The target is an RNA-binding protein from unclassified Candidatus Omnitrophota, possibly a single domain of it.

Target sequence (residues cited without a prefix): MTRKKGKKPEEIGLIISQVIKKLDTKTHGSIEEIVQAWHNAVEAKAISHTKPVAIKKNILTIEVDSSTWLYMLSLKKKNTLLKMQKALGKEKIKDIRFRMGEIM

Starting antibody Fv (heavy chain H:, light chain L:, each numbered sequentially): VH: EVQLQQSGPELVQPGASVKISCKTSGYTDTVGSIHWVKQSHGKSLEWIGGINIRSGRTSYKQSFKDKATLTVDKSSSTAYMELNSLTSEDSAVYYCATTSMDYWGQGTLVTVSA VL: DILLTQSPAILSVSPGERVSFSCRASQSVRFDLHWFQQRINGSPRLLIEYVNRPSSGIPSRFSGSGSGTDFTLTINSVESEDIADYYCQQRYQRPLTFGSGTKLEIK

Modelled complex:
Amino acid sequence: MTRKKGKKPEEIGLIISQVIKKLDTKTHGSIEEIVQAWHNAVEAKAISHTKPVAIKKNILTIEVDSSTWLYMLSLKKKNTLLKMQKALGKEKIKDIRFRMGEIM
Amino acid sequence: EVQLQQSGPELVQPGASVKISCKTSGYTDTVGSIHWVKQSHGKSLEWIGGINIRSGRTSYKQSFKDKATLTVDKSSSTAYMELNSLTSEDSAVYYCATTSMDYWGQGTLVTVSA
Amino acid sequence: DILLTQSPAILSVSPGERVSFSCRASQSVRFDLHWFQQRINGSPRLLIEYVNRPSSGIPSRFSGSGSGTDFTLTINSVESEDIADYYCQQRYQRPLTFGSGTKLEIK
């Protein structure tokens, strides 16, 4: 889902629900498999501060709501990627990319 | 460890406004967002909305869009909720909580007198 | 809005008994279901995150299970300090919603 410019901040909740629809399942398995793999690959607190937002060319993009969480997750990226690959297959997930976002 | 300290109880007249503060301390760079939750006496918990501390962006439950205004002072790591046009239905305890809701403020009692 | 229905409204048990709290969602919330304890005059306390992950410092007698729409919080052996209201919460979609609560009483 692409967020349109000009939306009021209070509509972010609806956008969170719609973000999951942007995950491309044609080449990467079901959205459920990707979200489940993410849940299993990171600790519970990290889940609360992250949101899978896209997978393109086997690169999973995760939005993170603070620079401290982004830094901590980047330090653990190799181990997290290995766990994701065990769950989904190396051909489905080749890398994880983090960026700042809004999670609310 | 994160701590949330809310402003004290408020006794206000119908039609007035009140502004509740929620100051975060400790590992504040990990908080992300502050959520606000209403609890009327003897009732369940009701989510009002949330605000991202870094960006100031907000999200509201539809029923609170015209009742509540969430703001943040980034320099002091303090979030605020203003409730306007108070009626007796707004009498409640109001809580703030972190993104994962593992840390909660102590609650602020708002009583709207007749 | 996703409605969370908790049953029963009141559980009355003896110390040491096993007790289970039920939470049913009006639509799937996947794994985004969380449990809170609230003692009289206290703030909510996060017990269980994401269905079955205890929060920091939560006694091992608390556990959670379920998926999709049906979720259970279990206390294996109730202690007197467990007298409280218990709420489920979903964070799968906005608005975030809480269940109506179950009061735990000790006989």
């Amino acid at each position: 889902m692409t967020r349109k410019k000009g939306k009021k901040p209070e509509e972010i909740g609806l956008i969170i629900s719609q973000v999951i629809k942007k995950l491309d399942t044609k080449t990467h398995g079901s959205i459920e498999e990707i979200v489940q793999a993410w849940h299993n690959a990171v600790e519970a607190k990290a889940i609360s501060h992250t949101k899978p937002v896209a997978i393109k060319k086997n690169i999973l993009t995760i939005e993170v709501d603070s620079s401290t969480w982004l830094y901590m997750l980047s330090l653990k990226k190799k181990n997290t990627l290995l766990k994701m690959q065990k769950a989904l297959g190396k051909e489905k997930i080749k890398d994880i990319r983090f960026r700042m976002g809004e999670i609310m | 460890e994160v701590q949330l300290q809310q402003s004290g109880p408020e006794l206000v007249q119908p039609g007035a406004s009140v502004k509740i503060s929620c100051k975060t301390s400790g590992y504040t760079d990990t908080v992300g967002s502050i959520h606000w939750v209403k609890q009327s006496h003897g009732k369940s918990l009701e989510w009002i909305g949330g605000i991202n501390i870094r960006s100031g962006r907000t999200s509201y439950k539809q029923s609170f869009k015209d009742k509540a205004t969430l703001t943040v002072d980034k320099s002091s790591s303090t979030a605020y909720m203003e409730l306007n046009s108070l009626t007796s239905e707004d009498s409640a305890v109001y809580y703030c909580a972190t993104t994962s809701m593992d840390y909660w403020g102590q609650g602020t009692l708002v009583t709207v007198s007749a | 809005d996703i409605l969370l229905t908790q049953s029963p409204a009141i559980l009355s048990v003896s110390p040491g008994e096993r007790v289970s709290f039920s939470c049913r969602a009006s639509q799937s919330v996947r794994f985004d279901l969380h449990w809170f304890q609230q003692r009289i005059n206290g703030s909510p306390r996060l017990l269980i995150e994401y269905v079955n992950r205890p929060s920091s410092g939560i006694p091992s007698r608390f556990s959670g299970s379920g998926s999709g729409t049906d979720f259970t919080l279990t206390i294996n052996s109730v202690e007197s300090e467990d007298i409280a209201d218990y709420y489920c919460q979903q964070r799968y979609q906005r608005p975030l919603t809480f269940g109506s609560g179950t009061k735990l009483e000790i006989k």

All structures and binding changes here are computed, and none is confirmed by measurement.

Round 1 tries H:S100F/H:D102N/L:Y50S, and predicted binding suffers greatly against the starting template. In the template, CDR-H3's H:D102 forms a salt bridge with K45 and H:S100 grazes K45, S48 and H49. CDR-L2's L:Y50 rests on H39, A44 and I47 and hydrogen-bonds to S48. The variant has no reliable pose, so the lost charge, lost ring and added bulk are only possible causes.

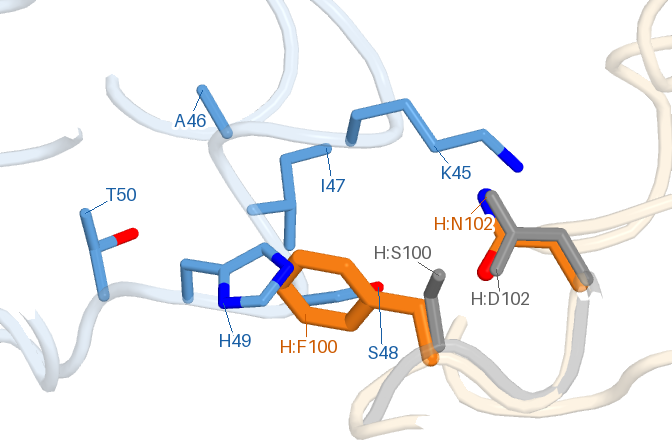
H:S100F/H:D102N near K45, S48 and H49, overlaid on the template's pose, with old side chains gray, new ones orange and target residues blue. Dashes in these pictures mark polar contacts in a single prediction; some don't hold up in repeat predictions, and the text doesn't count them.

Round 2 makes H:T30A/L:E49K/L:Y50H, and modelled binding moves sharply downward. No dependable pose emerges. The substitutions remove the threonine lying against T68, shrink the tyrosine ring and reverse a framework charge that pairs with K45. Lysine facing lysine plausibly repels.

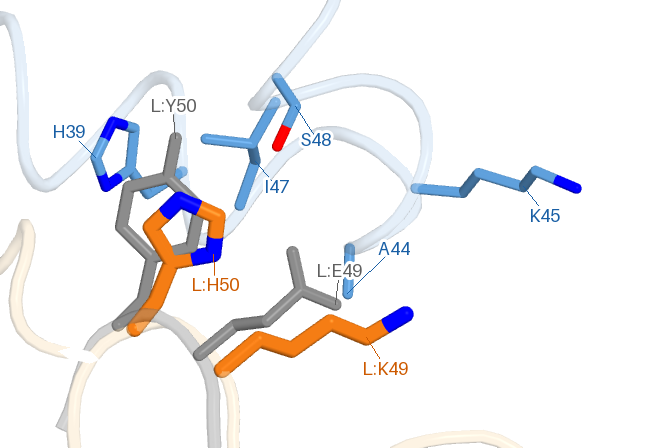
L:Y50H/L:E49K beside H39, A44, K45, I47 and S48.

When round 3 puts H:S100E/L:R53G/L:S55L into the binder, predicted affinity falls steeply. The complex cannot be placed with confidence. Glycine gives up the CDR-L2 arginine that covers A44 and hydrogen-bonds to the backbone of H39 and V42, while both serines, on the edge of K45, become bulkier.

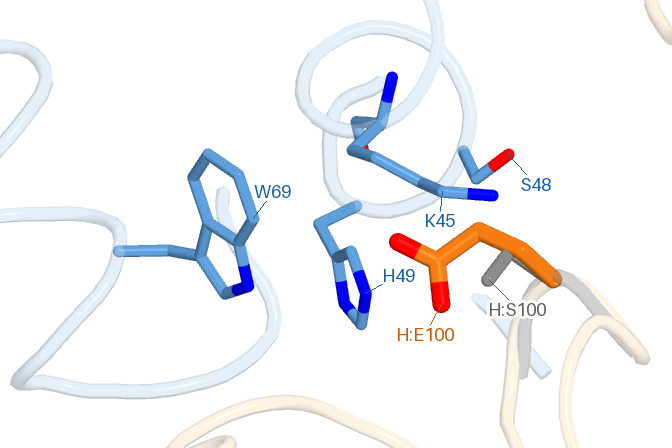
H:S100E near K45, S48, H49 and W69, overlaid on the template's pose.

Round 4, L:Y50R/L:R91H/L:R94H, seems to hurt predicted binding badly. In the template, L:Y50 and CDR-L3's L:R91 hydrogen-bond to S48, and L:R94 holds the terminal M104. Histidines may be too short to keep the arginines' bonds, but the pose is too uncertain to tell.

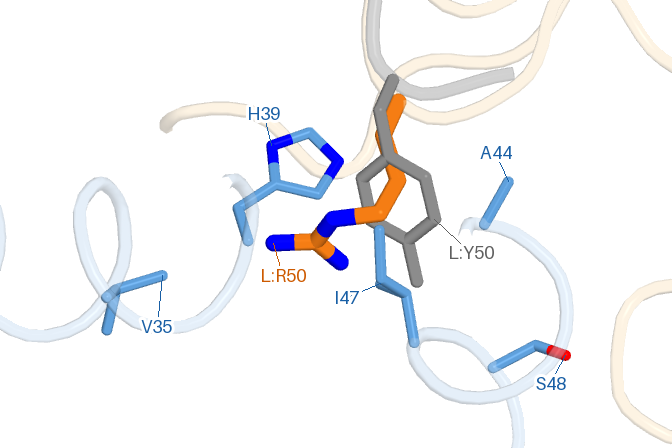
L:Y50R among V35, H39, A44, I47 and S48.

Round 5's variant, H:N52I/L:S55D/L:L96F, is predicted to be strongly affinity-enhancing. In CDR-H2, isoleucine keeps the asparagine's contact with E102 and also reaches M104. L:F96 meets M104 too, where leucine made no steady contact, and L:D55 turns a glancing contact with K45 into a salt bridge. Nonpolar cover for methionine and another acid beside lysine apparently outweigh the loss of H:R54's packing on M100, H:R57's packing on E102 and L:Y50's bond to the S48 side chain. This becomes the template.

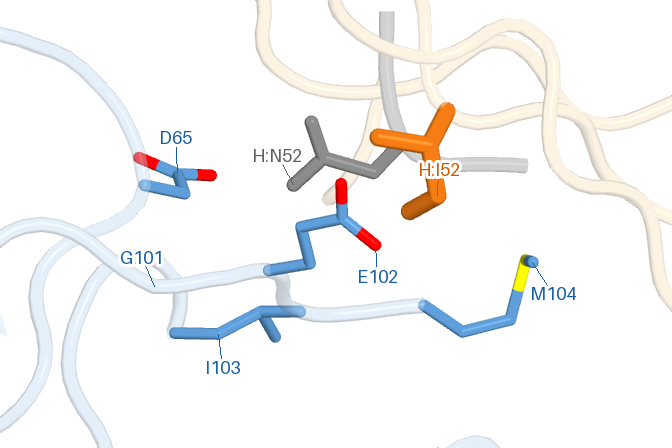
H:N52I beside D65 and the G101 to M104 stretch.

With H:S55T/H:S59N/L:Y50F in round 6, the binder likely ranks below the template. H:T55 preserves the hydrogen bond to E102, and H:N59 adds E10 to its M104 contact. Phenylalanine still lies on H39 and I47 but has no hydroxyl to bond with the S48 backbone. That loss may explain the decline, despite some contacts gained elsewhere.

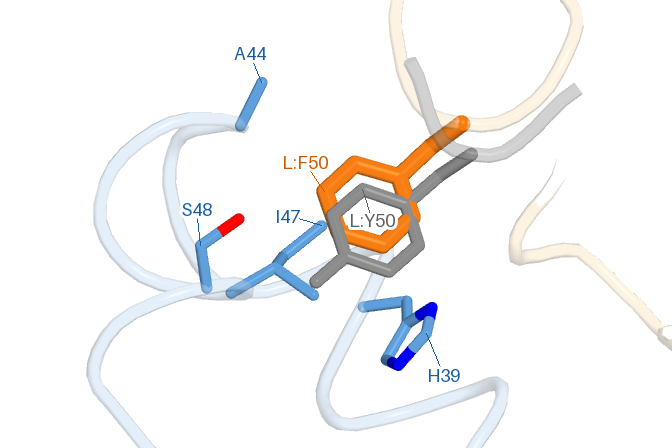
L:Y50F beside H39, A44, I47 and S48.

For round 7's H:R54Y/H:S100R/L:F31G, computed binding suffers heavily. No trustworthy pose remains. The substitutions replace the arginine bonded to the G101 backbone, strip CDR-L1's ring from Q36 and put a long, positive side chain near K45. Any of these could be responsible.

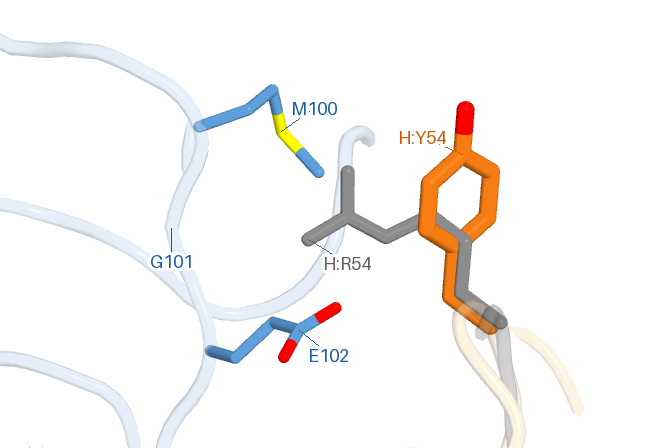
H:R54Y near M100, G101 and E102, overlaid on the template's pose.

After H:D29P/L:R30G/L:Y50L in round 8, modelled binding moves far downward. Proline, lacking an amide hydrogen, loses H:D29's backbone bond to S66, and glycine gives up L:R30's salt bridge with E32. Leucine keeps I47 but loses H39 and the S48 bond. Nearby, L:E49 lets go of A44 and its salt bridge with K45, and L:R53 loses V42, suggesting that the light chain's grip loosens broadly.

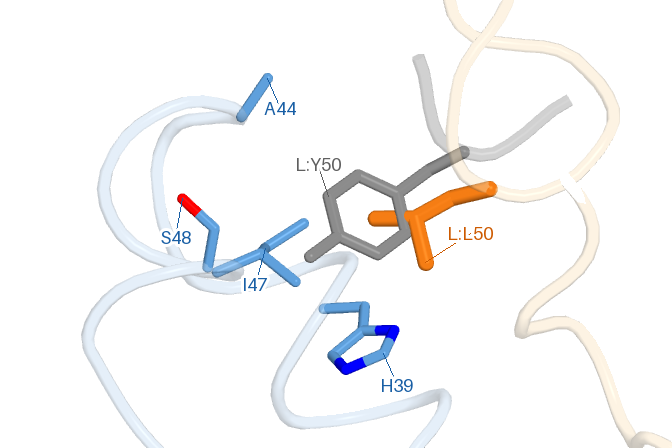
L:Y50L beside H39, A44, I47 and S48.

When round 9 introduces H:S33L/H:I52Y/L:R94Y, predicted affinity falls. H:L33 now rests on M104, H:Y52 adds D65 and hydrogen bonds to the backbone of I103 and M104, and L:Y94 trades E10 for G13 while keeping M104. These contacts do not readily explain the drop. H:H35 loses M104 and L:Y50 loses H39, so the larger side chains may crowd the target's tail and shift the fit.

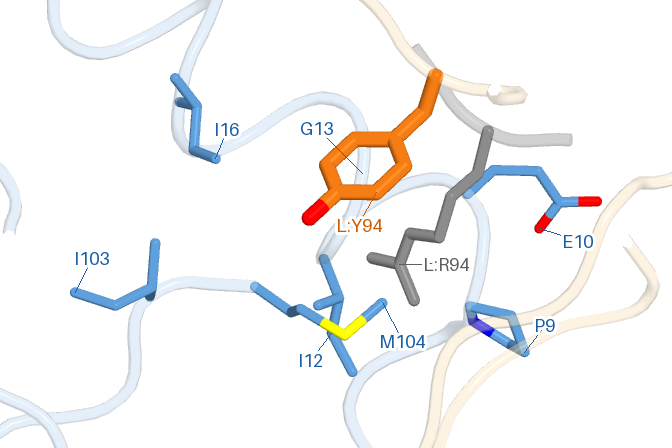
L:R94Y among P9, E10, G13, I103 and M104.

Round 10, H:T30S/L:D55S/L:F96L, seems to hurt computed binding. Without threonine's methyl group, H:S30 no longer sits against T68. The light-chain substitutions restore the starting residues, removing a salt bridge to K45 and a contact with M104. This fits the reading of round 5, although the simultaneous H:T30S prevents a clean test.

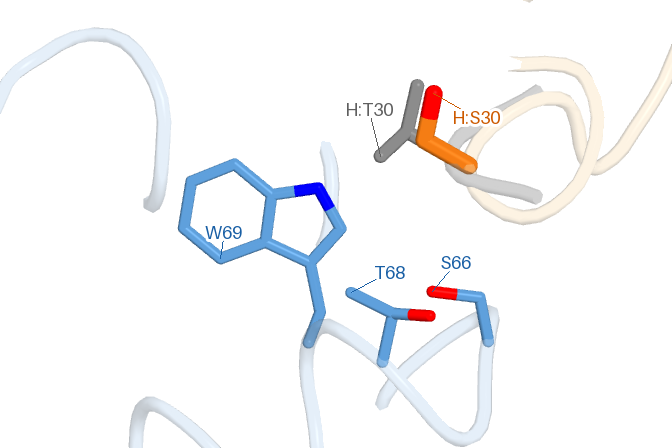
H:T30S near S66, T68 and W69.

Round 11's variant, H:G32P/H:S33T/L:R94L, is predicted to be affinity-enhancing. Where glycine only brushed D65, proline fits against H49 and D65, and it may also stiffen CDR-H1. H:T33 gains a hydrogen bond to the I103 backbone. L:L94 gives up E10 but keeps M104, a natural partner for a nonpolar side chain. The gain belongs to the set, which becomes the template.

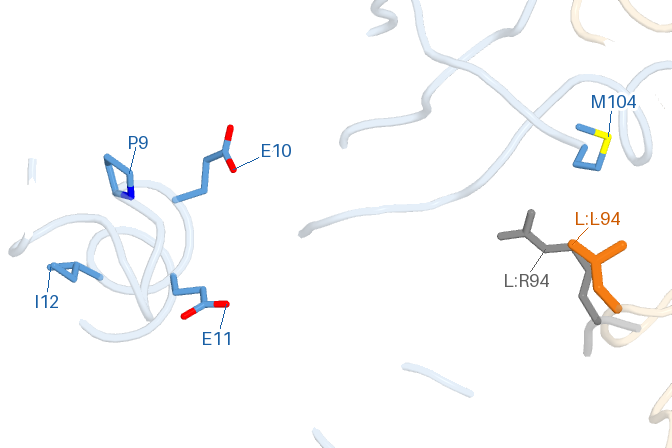
L:R94L near P9, E10, E11, I12 and M104.

With H:R57N/H:T58I/L:Y50Q in round 12, the binder likely ranks below the template. H:R57's salt bridge with E102 becomes a neutral hydrogen bond, and H:I58 stays peripheral. Glutamine retains H39 and I47 but loses A44 and the S48 bond. CDR-H1 also sheds packing on T68 and H49, and gains elsewhere, including at M104, apparently fail to compensate.

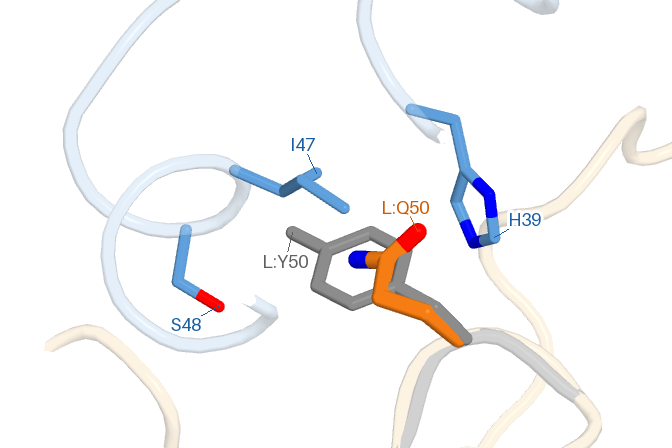
L:Y50Q beside H39, I47 and S48, with the old binder overlaid on the new pose.

Under round 13's H:D29N/H:R57H/L:Y50L, predicted binding suffers severely. H:N29 gains a hydrogen bond to T68, but H:T30 loses its packing there. H:H57 touches P9 and E102 without the salt bridge, and leucine again keeps only I47. H:D102 and L:E49 both stop packing against K45. As in round 8, leucine here coincides with a looser hold on that lysine.

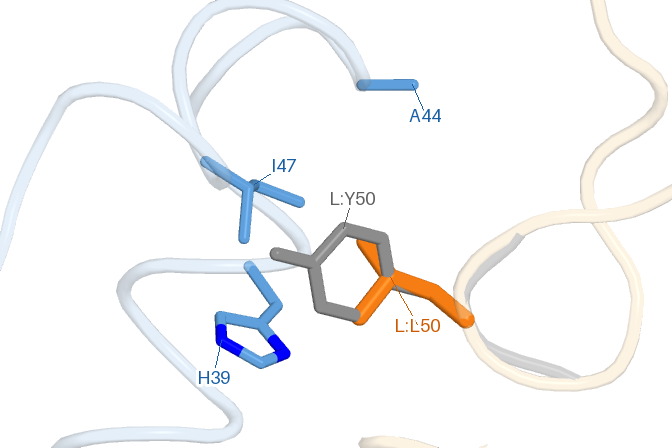
L:Y50L beside H39, A44 and I47, with the old binder overlaid on the new pose.

After H:T33M/H:S55R/H:S59Y in round 14, modelled binding moves steeply downward. The template's small hydroxyl residues bond to the I103 backbone, bond to E102 and touch M104, respectively. Enlarging them all may overfill the space around the tail, though no credible pose is available to check.

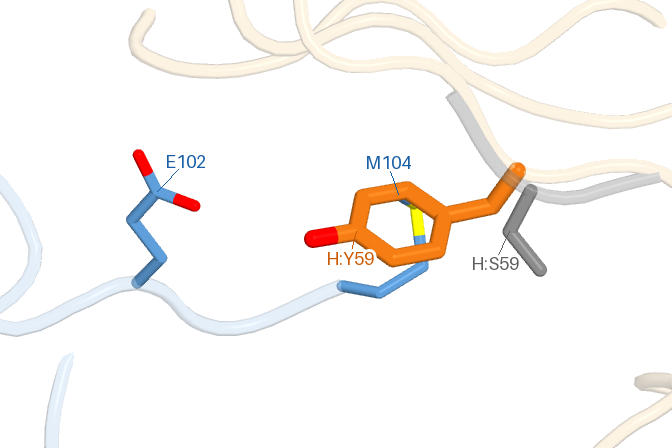
H:S59Y near E102 and M104, overlaid on the template's pose.

When round 15 brings in H:I51K/H:S100E/L:F96P, predicted affinity falls sharply. The pose is again unresolved. Proline removes a ring from M104, and lysine puts a charge at a nonpolar position that scarcely meets the target. As in round 3, glutamate near K45 does not rescue the set.

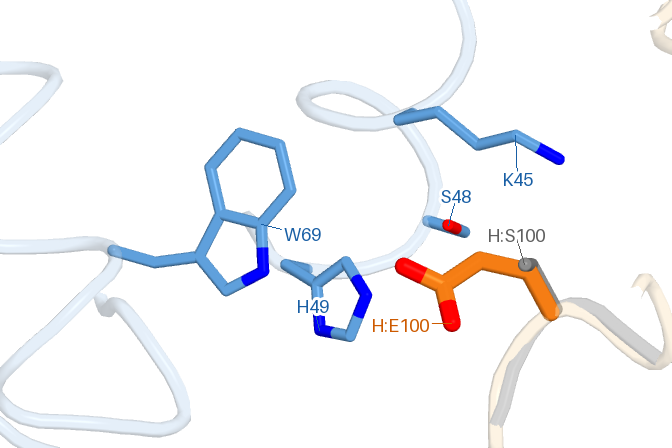
H:S100E near K45, S48, H49 and W69, overlaid on the template's pose.

The best design is the round 11 template, carrying H:G32P/H:S33T/H:N52I/L:S55D/L:R94L/L:L96F. It is predicted to bind far better than the start, with moderate confidence in its interface.

Final sequence: VH: EVQLQQSGPELVQPGASVKISCKTSGYTDTVPTIHWVKQSHGKSLEWIGGIIIRSGRTSYKQSFKDKATLTVDKSSSTAYMELNSLTSEDSAVYYCATTSMDYWGQGTLVTVSA VL: DILLTQSPAILSVSPGERVSFSCRASQSVRFDLHWFQQRINGSPRLLIEYVNRPDSGIPSRFSGSGSGTDFTLTINSVESEDIADYYCQQRYQLPFTFGSGTKLEIK

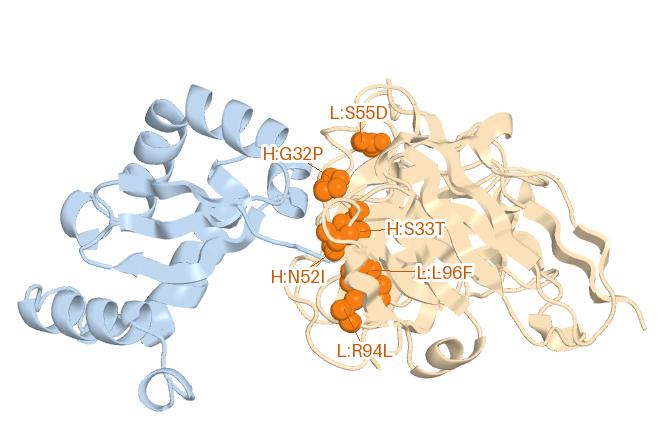
The final complex, with the target pale blue, the binder pale orange and side chains that differ from the start as orange spheres.

The predictions favor a binder that grips two regions, although every round changes several residues together and no single effect is isolated. On the helical face, they favor acids at H:D102, L:E49 and L:D55 around K45, and arginines at L:R30 for E32 and L:R53 for the H39 and V42 backbone. L:Y50 supplies a ring for H39, A44 and I47 and a hydroxyl for S48, and every variant replacing it ranks lower.

At the target's tail, they favor nonpolar H:I52, L:L94 and L:F96 around M104, with H:R57 and H:S55 engaging E102 and H:T33 and H:R54 bonding to the backbone. Compact H:P32 and H:T30 cover H49, D65 and T68.

The changes to avoid, by these predictions, are enlarging H:S100, placing positive charge near K45, giving up salt bridges and crowding the tail with several large side chains, even when they add contacts.